Biochemist: The target is a PAS domain S-box protein from Clostridia, possibly just one domain of it: MLYEKLDRGVVFQDAGERILAANPAAEKILGFDEEKLLGHTFGDLQLKSLKKESSIEDKENSILVTRIFNSQKGVDLWIKARWEPILRQGDGTPHAFCIFLEDITERKRIEQELKEKFLAVELEREI

The starting design is a 63-residue minibinder: SSLEEQLEELIDGFKNGNFESAQEVKDFIYKKASLETLKKMLKASKDDPKVQNQVKAFLLIVQ

Predicted complex (target, then binder):
Amino acid sequence: MLYEKLDRGVVFQDAGERILAANPAAEKILGFDEEKLLGHTFGDLQLKSLKKESSIEDKENSILVTRIFNSQKGVDLWIKARWEPILRQGDGTPHAFCIFLEDITERKRIEQELKEKFLAVELEREI
Amino acid sequence: SSLEEQLEELIDGFKNGNFESAQEVKDFIYKKASLETLKKMLKASKDDPKVQNQVKAFLLIVQ
Repeated sequence: MLYEKLDRGVVFQDAGERILAANPAAEKILGFDEEKLLGHTFGDLQLKSLKKESSIEDKENSILVTRIFNSQKGVDLWIKARWEPILRQGDGTPHAFCIFLEDITERKRIEQELKEKFLAVELEREI
Repeated sequence: SSLEEQLEELIDGFKNGNFESAQEVKDFIYKKASLETLKKMLKASKDDPKVQNQVKAFLLIVQ
């Protein structure tokens, strides 16, 4: 039985959406070394499709699936991003976000191939 | 130095860790360092902005 292990990217943002830290998996997924990420927003880096839903007082996790261009790989990637707010002790407002990133490009490719095979089978049965 | 070694281990553990939630990150940090230790690390890293930003992130996560 084959199991795939996925390296999960982790990015920390302050309340102003500026990147404070990232692990090596996030660097590979986003296509930037950590040094180039630090102090910037995703928008500064032309990764503007990576945006949390605009409710900053939302205390729930937020999930986004989108495409980004990875300049180091020279290709678009399908990314699943999950924002987890870090709530300030005392008043419960978000003062940071922990962001988990997965490259789901292969998963998307496999899903599309399966859809095409099911459609082909369906068309053959109609004749 | 012991504090510098603790900081290197904390950063390496974060960089090499496989975390699925913010709570797992908090638990990892608290396993390695108290809030008092993190504050000492912040002061000790003032001359290395990359390291200091990492310690600031740890402090935000646990508070």

Where do they meet?

Structural biologist: Mainly on the target's strands, around F12, V10, L20 and C98. Binder F14 in helix 1, V25 in helix 2, and A57, F58 and I61 in helix 4 surround target F12. Binder E20, A22 and L60 make backbone hydrogen bonds to target R82, E84 and H95, respectively. All structures and binding effects here are computed by a model, not measured.

Biochemist: What does A to Q at position 57 do?

Structural biologist: Predicted affinity is far lower. A57 rests against target F12 and L20, and with glutamine the binder cannot be placed reliably. A longer, polar side chain probably fits this hydrophobic spot poorly. The starting design remains the parent, the best so far, on which swaps are made.

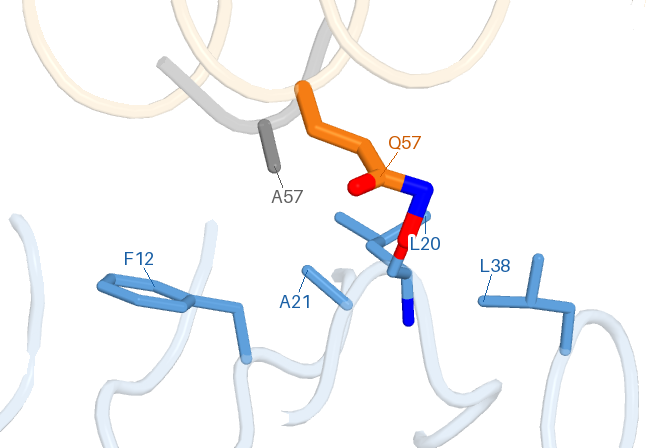
A to Q at position 57 beside target F12, L20, A21 and L38, with the old side chain gray, the new one orange and target residues blue. Throughout, dashed lines are the polar contacts of just the one model drawn; the text counts only contacts that most of the models share.

Biochemist: How about G to S at position 17, E to D at 20, V to M at 25 and A to I at 57?

Structural biologist: Predicted binding is about unchanged, so the parent stays. Binder D20 adds salt bridges to target R8 and R82, M25 reaches beyond target F12 to V10, C98 and F100, and I57 adds target A21. S17 makes no lasting contact. Meanwhile, binder F14 loses target V10 and N23, which may offset the gains.

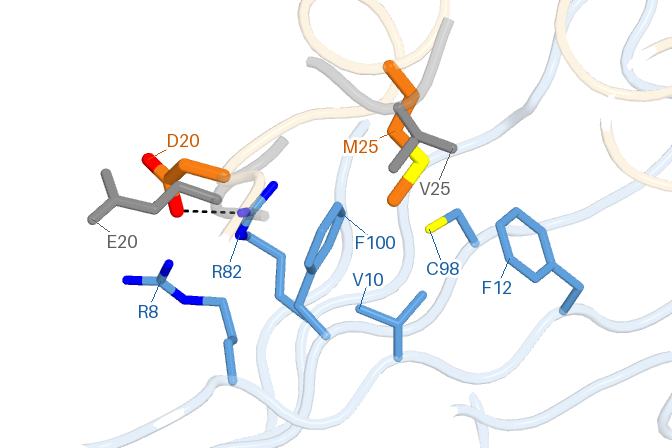
E to D at position 20 and V to M at 25, with target R8, F12, R82 and F100.

Biochemist: And F to Y at position 14, K to M at 50, L to A at 60 and I to E at 61?

Structural biologist: This design is predicted to bind far more weakly, with no dependable placement. In the parent, F14 and I61 touch target F12, L60 lies on target H95 and A96, and K50 only grazes the surface. Adding polarity near target F12 or shortening binder L60 could hurt, but the effects cannot be separated.

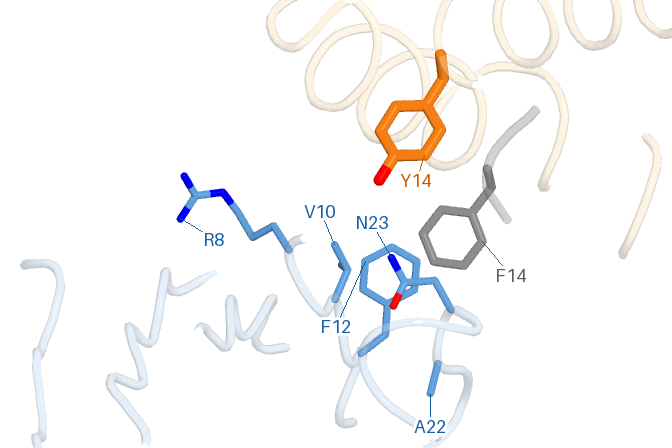
F to Y at position 14, overlaid on the parent's pose, with target V10, F12, A22 and N23.

Biochemist: What about Q to K at position 54?

Structural biologist: Predicted binding is improved, and this becomes the parent. The glutamine in helix 4 only brushes the target, whereas lysine forms a salt bridge with target E34. Binder K15 gives up its own bridge to that glutamate, while binder F14 gains target A21 and A22, and binder F19 gains target V10. The benefit may come from both the new charge pairing and the added packing.

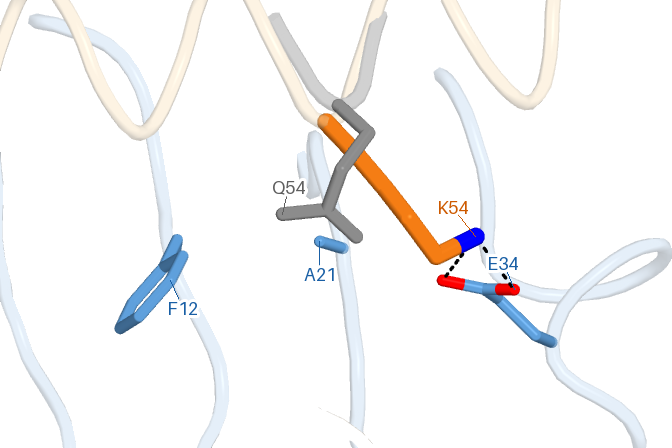
Q to K at position 54, with target F12, A21 and E34.

Biochemist: Suppose the swaps are N to R at position 16, V to N at 25, K to R at 54 and A to F at 57.

Structural biologist: They are predicted to impair binding severely, leaving the binder's position uncertain. Asparagine replaces a hydrophobic contact with target F12 and F100, and phenylalanine may crowd target F12 and L20. R54 keeps the positive charge, and the parent's N16 has no regular partner, but no single swap can be blamed.

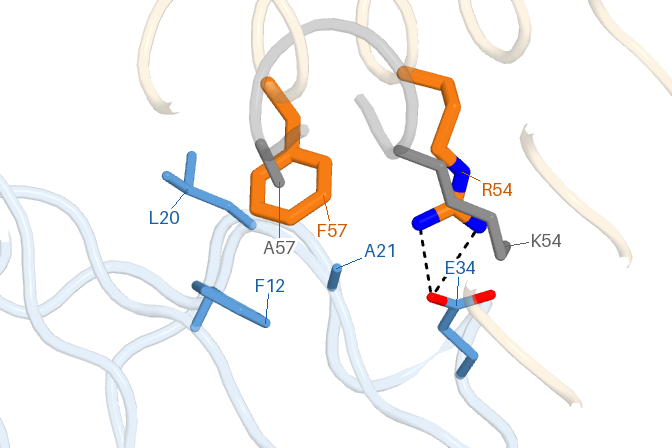
A to F at position 57 and K to R at 54, with target F12, L20, A21 and E34.

Biochemist: What follows from Y to L at position 30?

Structural biologist: Predicted affinity is similar, and the parent stays. Neither side chain at this helix 2 position consistently reaches the target. Binder N53 loses its contact with target L20, at no evident cost.

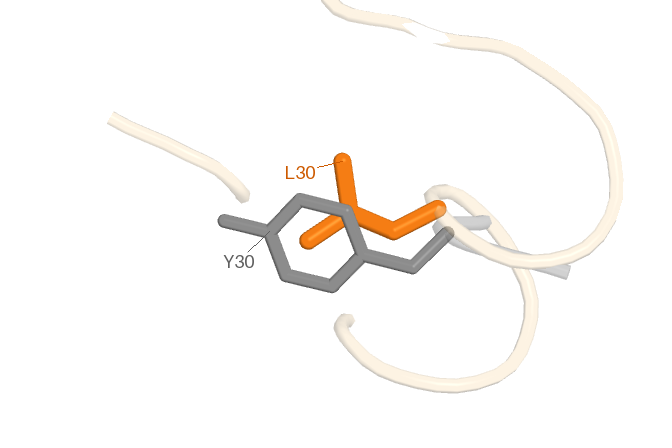
Y to L at position 30, with no target residue near enough to draw.

Biochemist: And P to K at position 49?

Structural biologist: Predicted binding is essentially unchanged, so the swap is left behind. In helix 4, neither the proline nor the lysine holds a target contact, so the added charge seems to find no partner.

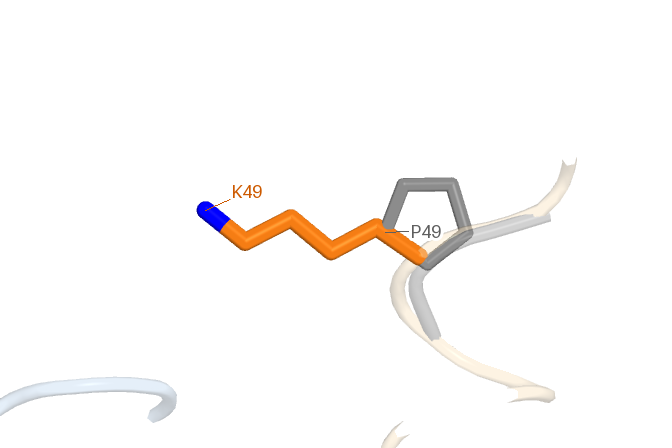
P to K at position 49, with no target residue close enough to show.

Biochemist: What of N to Y at position 18, E to R at 20, A to E at 57 and L to I at 60?

Structural biologist: Predicted binding is greatly reduced, and no convincing complex emerges. The parent's loop residue N18 hydrogen-bonds to the backbone of target L6 and R8, which tyrosine may not reproduce. Arginine near target R82 could be repelled, and glutamate would put a charge against target F12 and L20. These remain guesses, as does any effect of I60 on the contact with target H95.

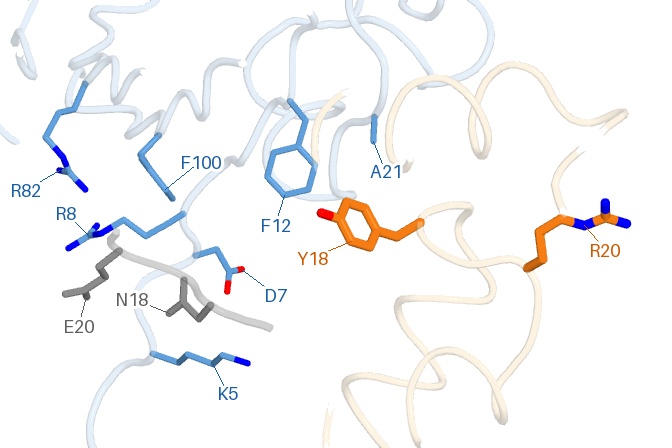
N to Y at position 18 and E to R at 20, overlaid on the parent's pose, with target D7, R8 and R82.

Biochemist: How does L to P at position 10 fare?

Structural biologist: It is predicted to bind much more weakly, and its placement is unreliable. Binder L10 has no persistent target contact, so the contacts don't explain this. Proline lacks the backbone hydrogen that helical bonding needs and probably disrupts helix 1, which carries F14.

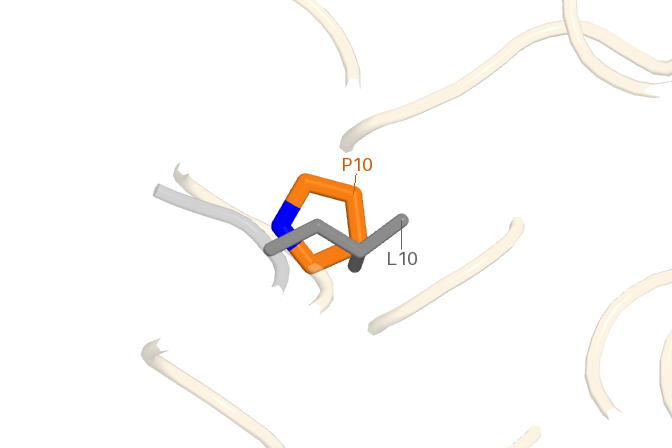
L to P at position 10, with no target residue within drawing range.

Biochemist: And V to I at position 25?

Structural biologist: Predicted affinity hardly moves, and the parent keeps valine. Both branched hydrophobic side chains touch target F12 and F100. Binder F19 loses target V10 and binder A22 loses target C98, apparently with little consequence.

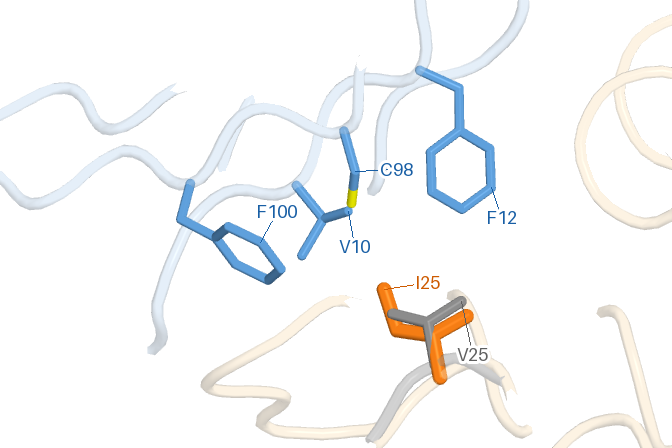
V to I at position 25, with target V10, F12, C98 and F100.

Biochemist: Take E to L at position 20, K to M at 54, A to R at 57 and F to L at 58.

Structural biologist: Predicted affinity is much lower, with no clear binding arrangement. Methionine cannot keep the salt bridge to target E34, and arginine brings bulk and charge to target F12 and L20. Either could matter, as could replacing binder F58 against target F12 or binder E20 beside target R82.

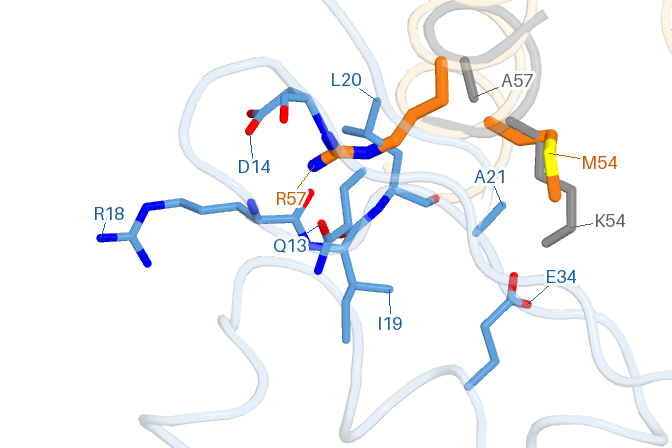
A to R at position 57 and K to M at 54, overlaid on the parent's pose, with target R18, L20, A21 and E34.

Biochemist: What about Q to E at position 23, V to I at 25, L to I at 59 and I to L at 61?

Structural biologist: This design is predicted to bind more tightly and becomes the parent. I25 retains target F12 and F100, while L61 keeps target F12 and I86 but drops C98. Positions 23 and 59 make no sustained contact before or after, and some packing disappears elsewhere, including binder F58 on target F12. The contacts don't explain the gain. I25 alone makes little difference, so the credit goes to the combination.

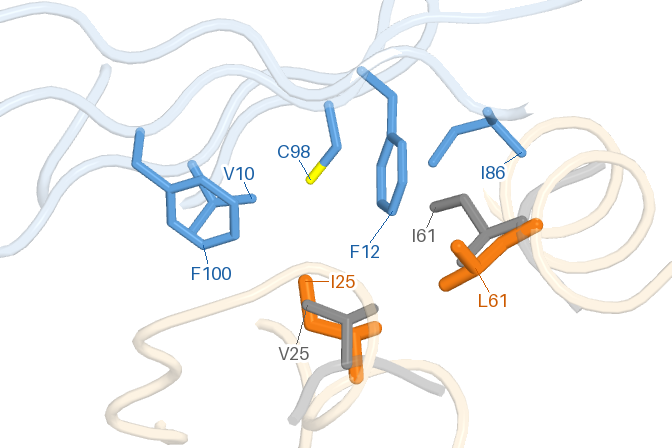
V to I at position 25 and I to L at 61, with target F12, I86, C98 and F100.

Biochemist: And F to H at position 14, E to Q at 20, S to F at 21 and I to M at 25?

Structural biologist: Predicted binding is sharply reduced, and the binder finds no well-defined position. Its F14 covers target V10, F12, A22 and N23, which the more polar histidine may do poorly. Phenylalanine also adds bulk where binder S21 skims target E84 and F100. M25 is tolerated in an earlier design, though no swap is isolated here.

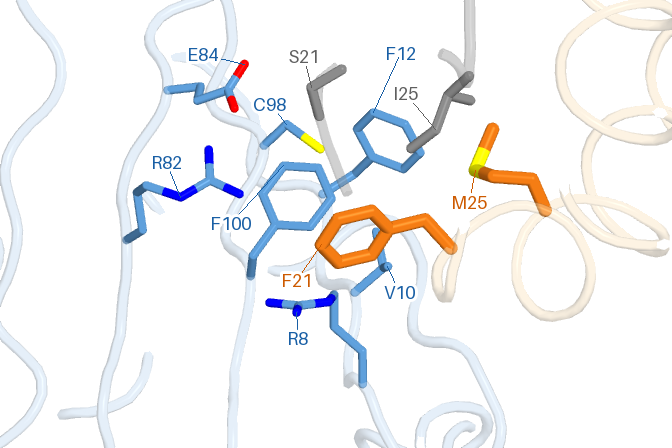
I to M at position 25 and S to F at 21, overlaid on the parent's pose, with target F12, E84 and F100.

Biochemist: Consider P to K at position 49, N to Y at 53, K to H at 54 and K to E at 56.

Structural biologist: Predicted affinity is about level, so the parent stands. Y53 extends from target L20 to L38 and G39, E56 gains a salt bridge to target R18, and K49 stays free. H54 touches target A21 and trades the bridge to target E34 for a hydrogen bond. Binder F14 and I25 both lose target F12, so gains at the edge may cancel against central losses.

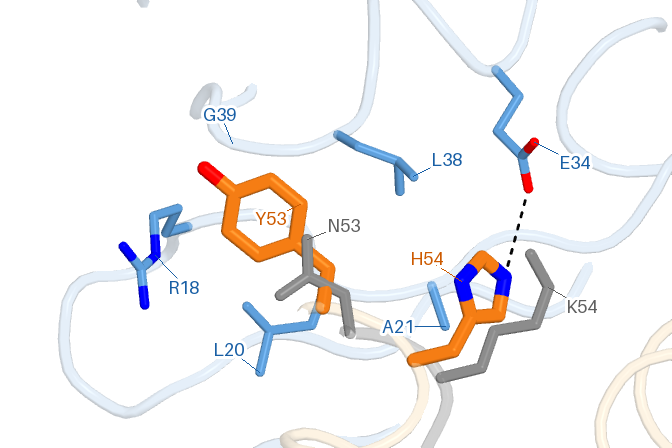
N to Y at position 53 and K to H at 54, with target L20, E34, L38 and G39.

Biochemist: How about N to K at position 16, E to N at 20, K to H at 50 and Q to E at 63?

Structural biologist: These leave predicted binding much the same and are not kept. N20 preserves the backbone hydrogen bond to target R82 and adds a hydrogen bond to target R8. H50 touches target E35 and L38 but lacks lysine's salt bridge to E35, perhaps an even trade. Positions 16 and 63 make little or no contact either way.

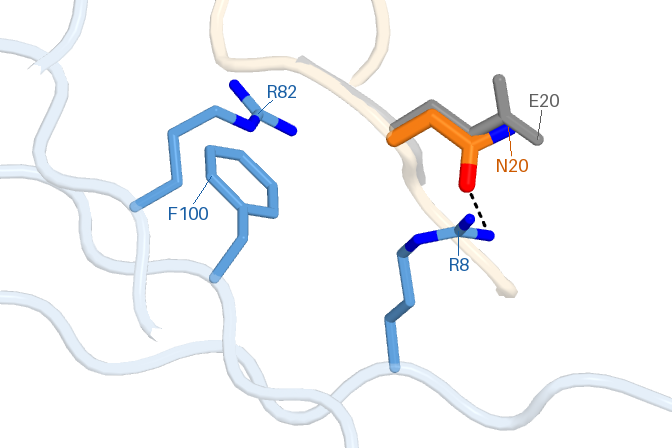
E to N at position 20, with target R8, R82 and F100.

Biochemist: What happens with A to S at position 57?

Structural biologist: There is little change in predicted affinity, and alanine stays. Serine keeps target F12 but loses L20, while binder N18 gains a hydrogen bond to the backbone of target L6. Set beside glutamine, this suggests some polarity is acceptable if the side chain is small.

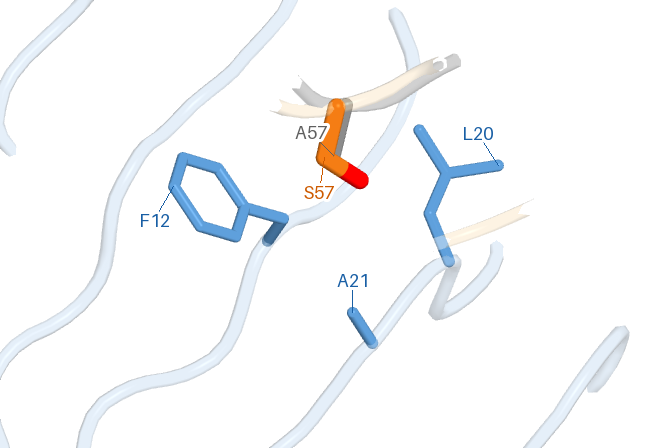
A to S at position 57, with target F12, L20 and A21.

Biochemist: And N to Y at position 53 alone?

Structural biologist: It is predicted to bind about as tightly as the parent, which is retained. Asparagine touches target L20, and the larger ring also reaches target L38 and G39. Covering more of this edge seems to add little.

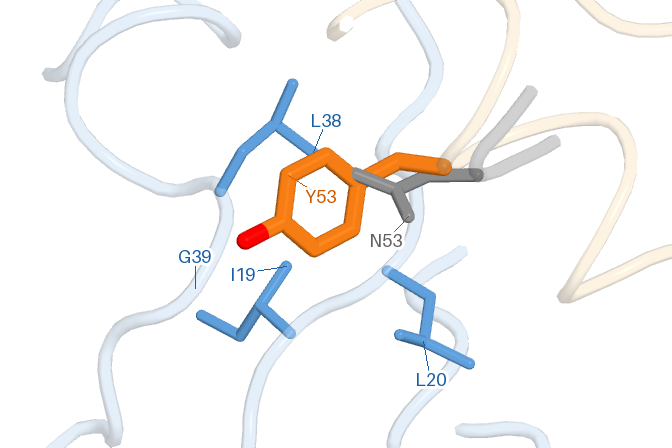
N to Y at position 53, with target I19, L20, L38 and G39.

Biochemist: Which design is best overall?

Structural biologist: The one combining Q to K at position 54 with Q to E at 23, V to I at 25, L to I at 59 and I to L at 61. Its predicted affinity is higher than the starting design's, and its interface is modelled with confidence: SSLEEQLEELIDGFKNGNFESAEEIKDFIYKKASLETLKKMLKASKDDPKVQNKVKAFILLVQ

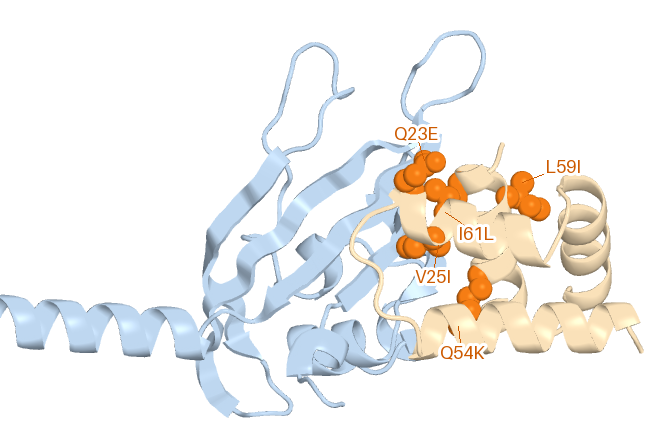
The final complex, with the target pale blue, the binder pale orange and side chains that differ from the start as orange spheres.

Biochemist: So what does this target want from a binder?

Structural biologist: The predictions favor hydrophobic side chains around target F12: phenylalanine at binder position 14, aliphatic residues at 25 and 61, and alanine at 57, where serine is also tolerated, as is isoleucine in one combination. They favor lysine at 54 opposite target E34, the only swap predicted to improve binding on its own. Binder positions 20, 22 and 60 supply backbone hydrogen bonds, and K50 pairs with target E35.

They argue against glutamine at 57 and proline at 10. Aromatic or charged residues at 57, and more polar ones at 14, 25 or 61, also look risky, though that evidence comes only from combined swaps. Extra contacts at the rim do not by themselves raise predicted affinity.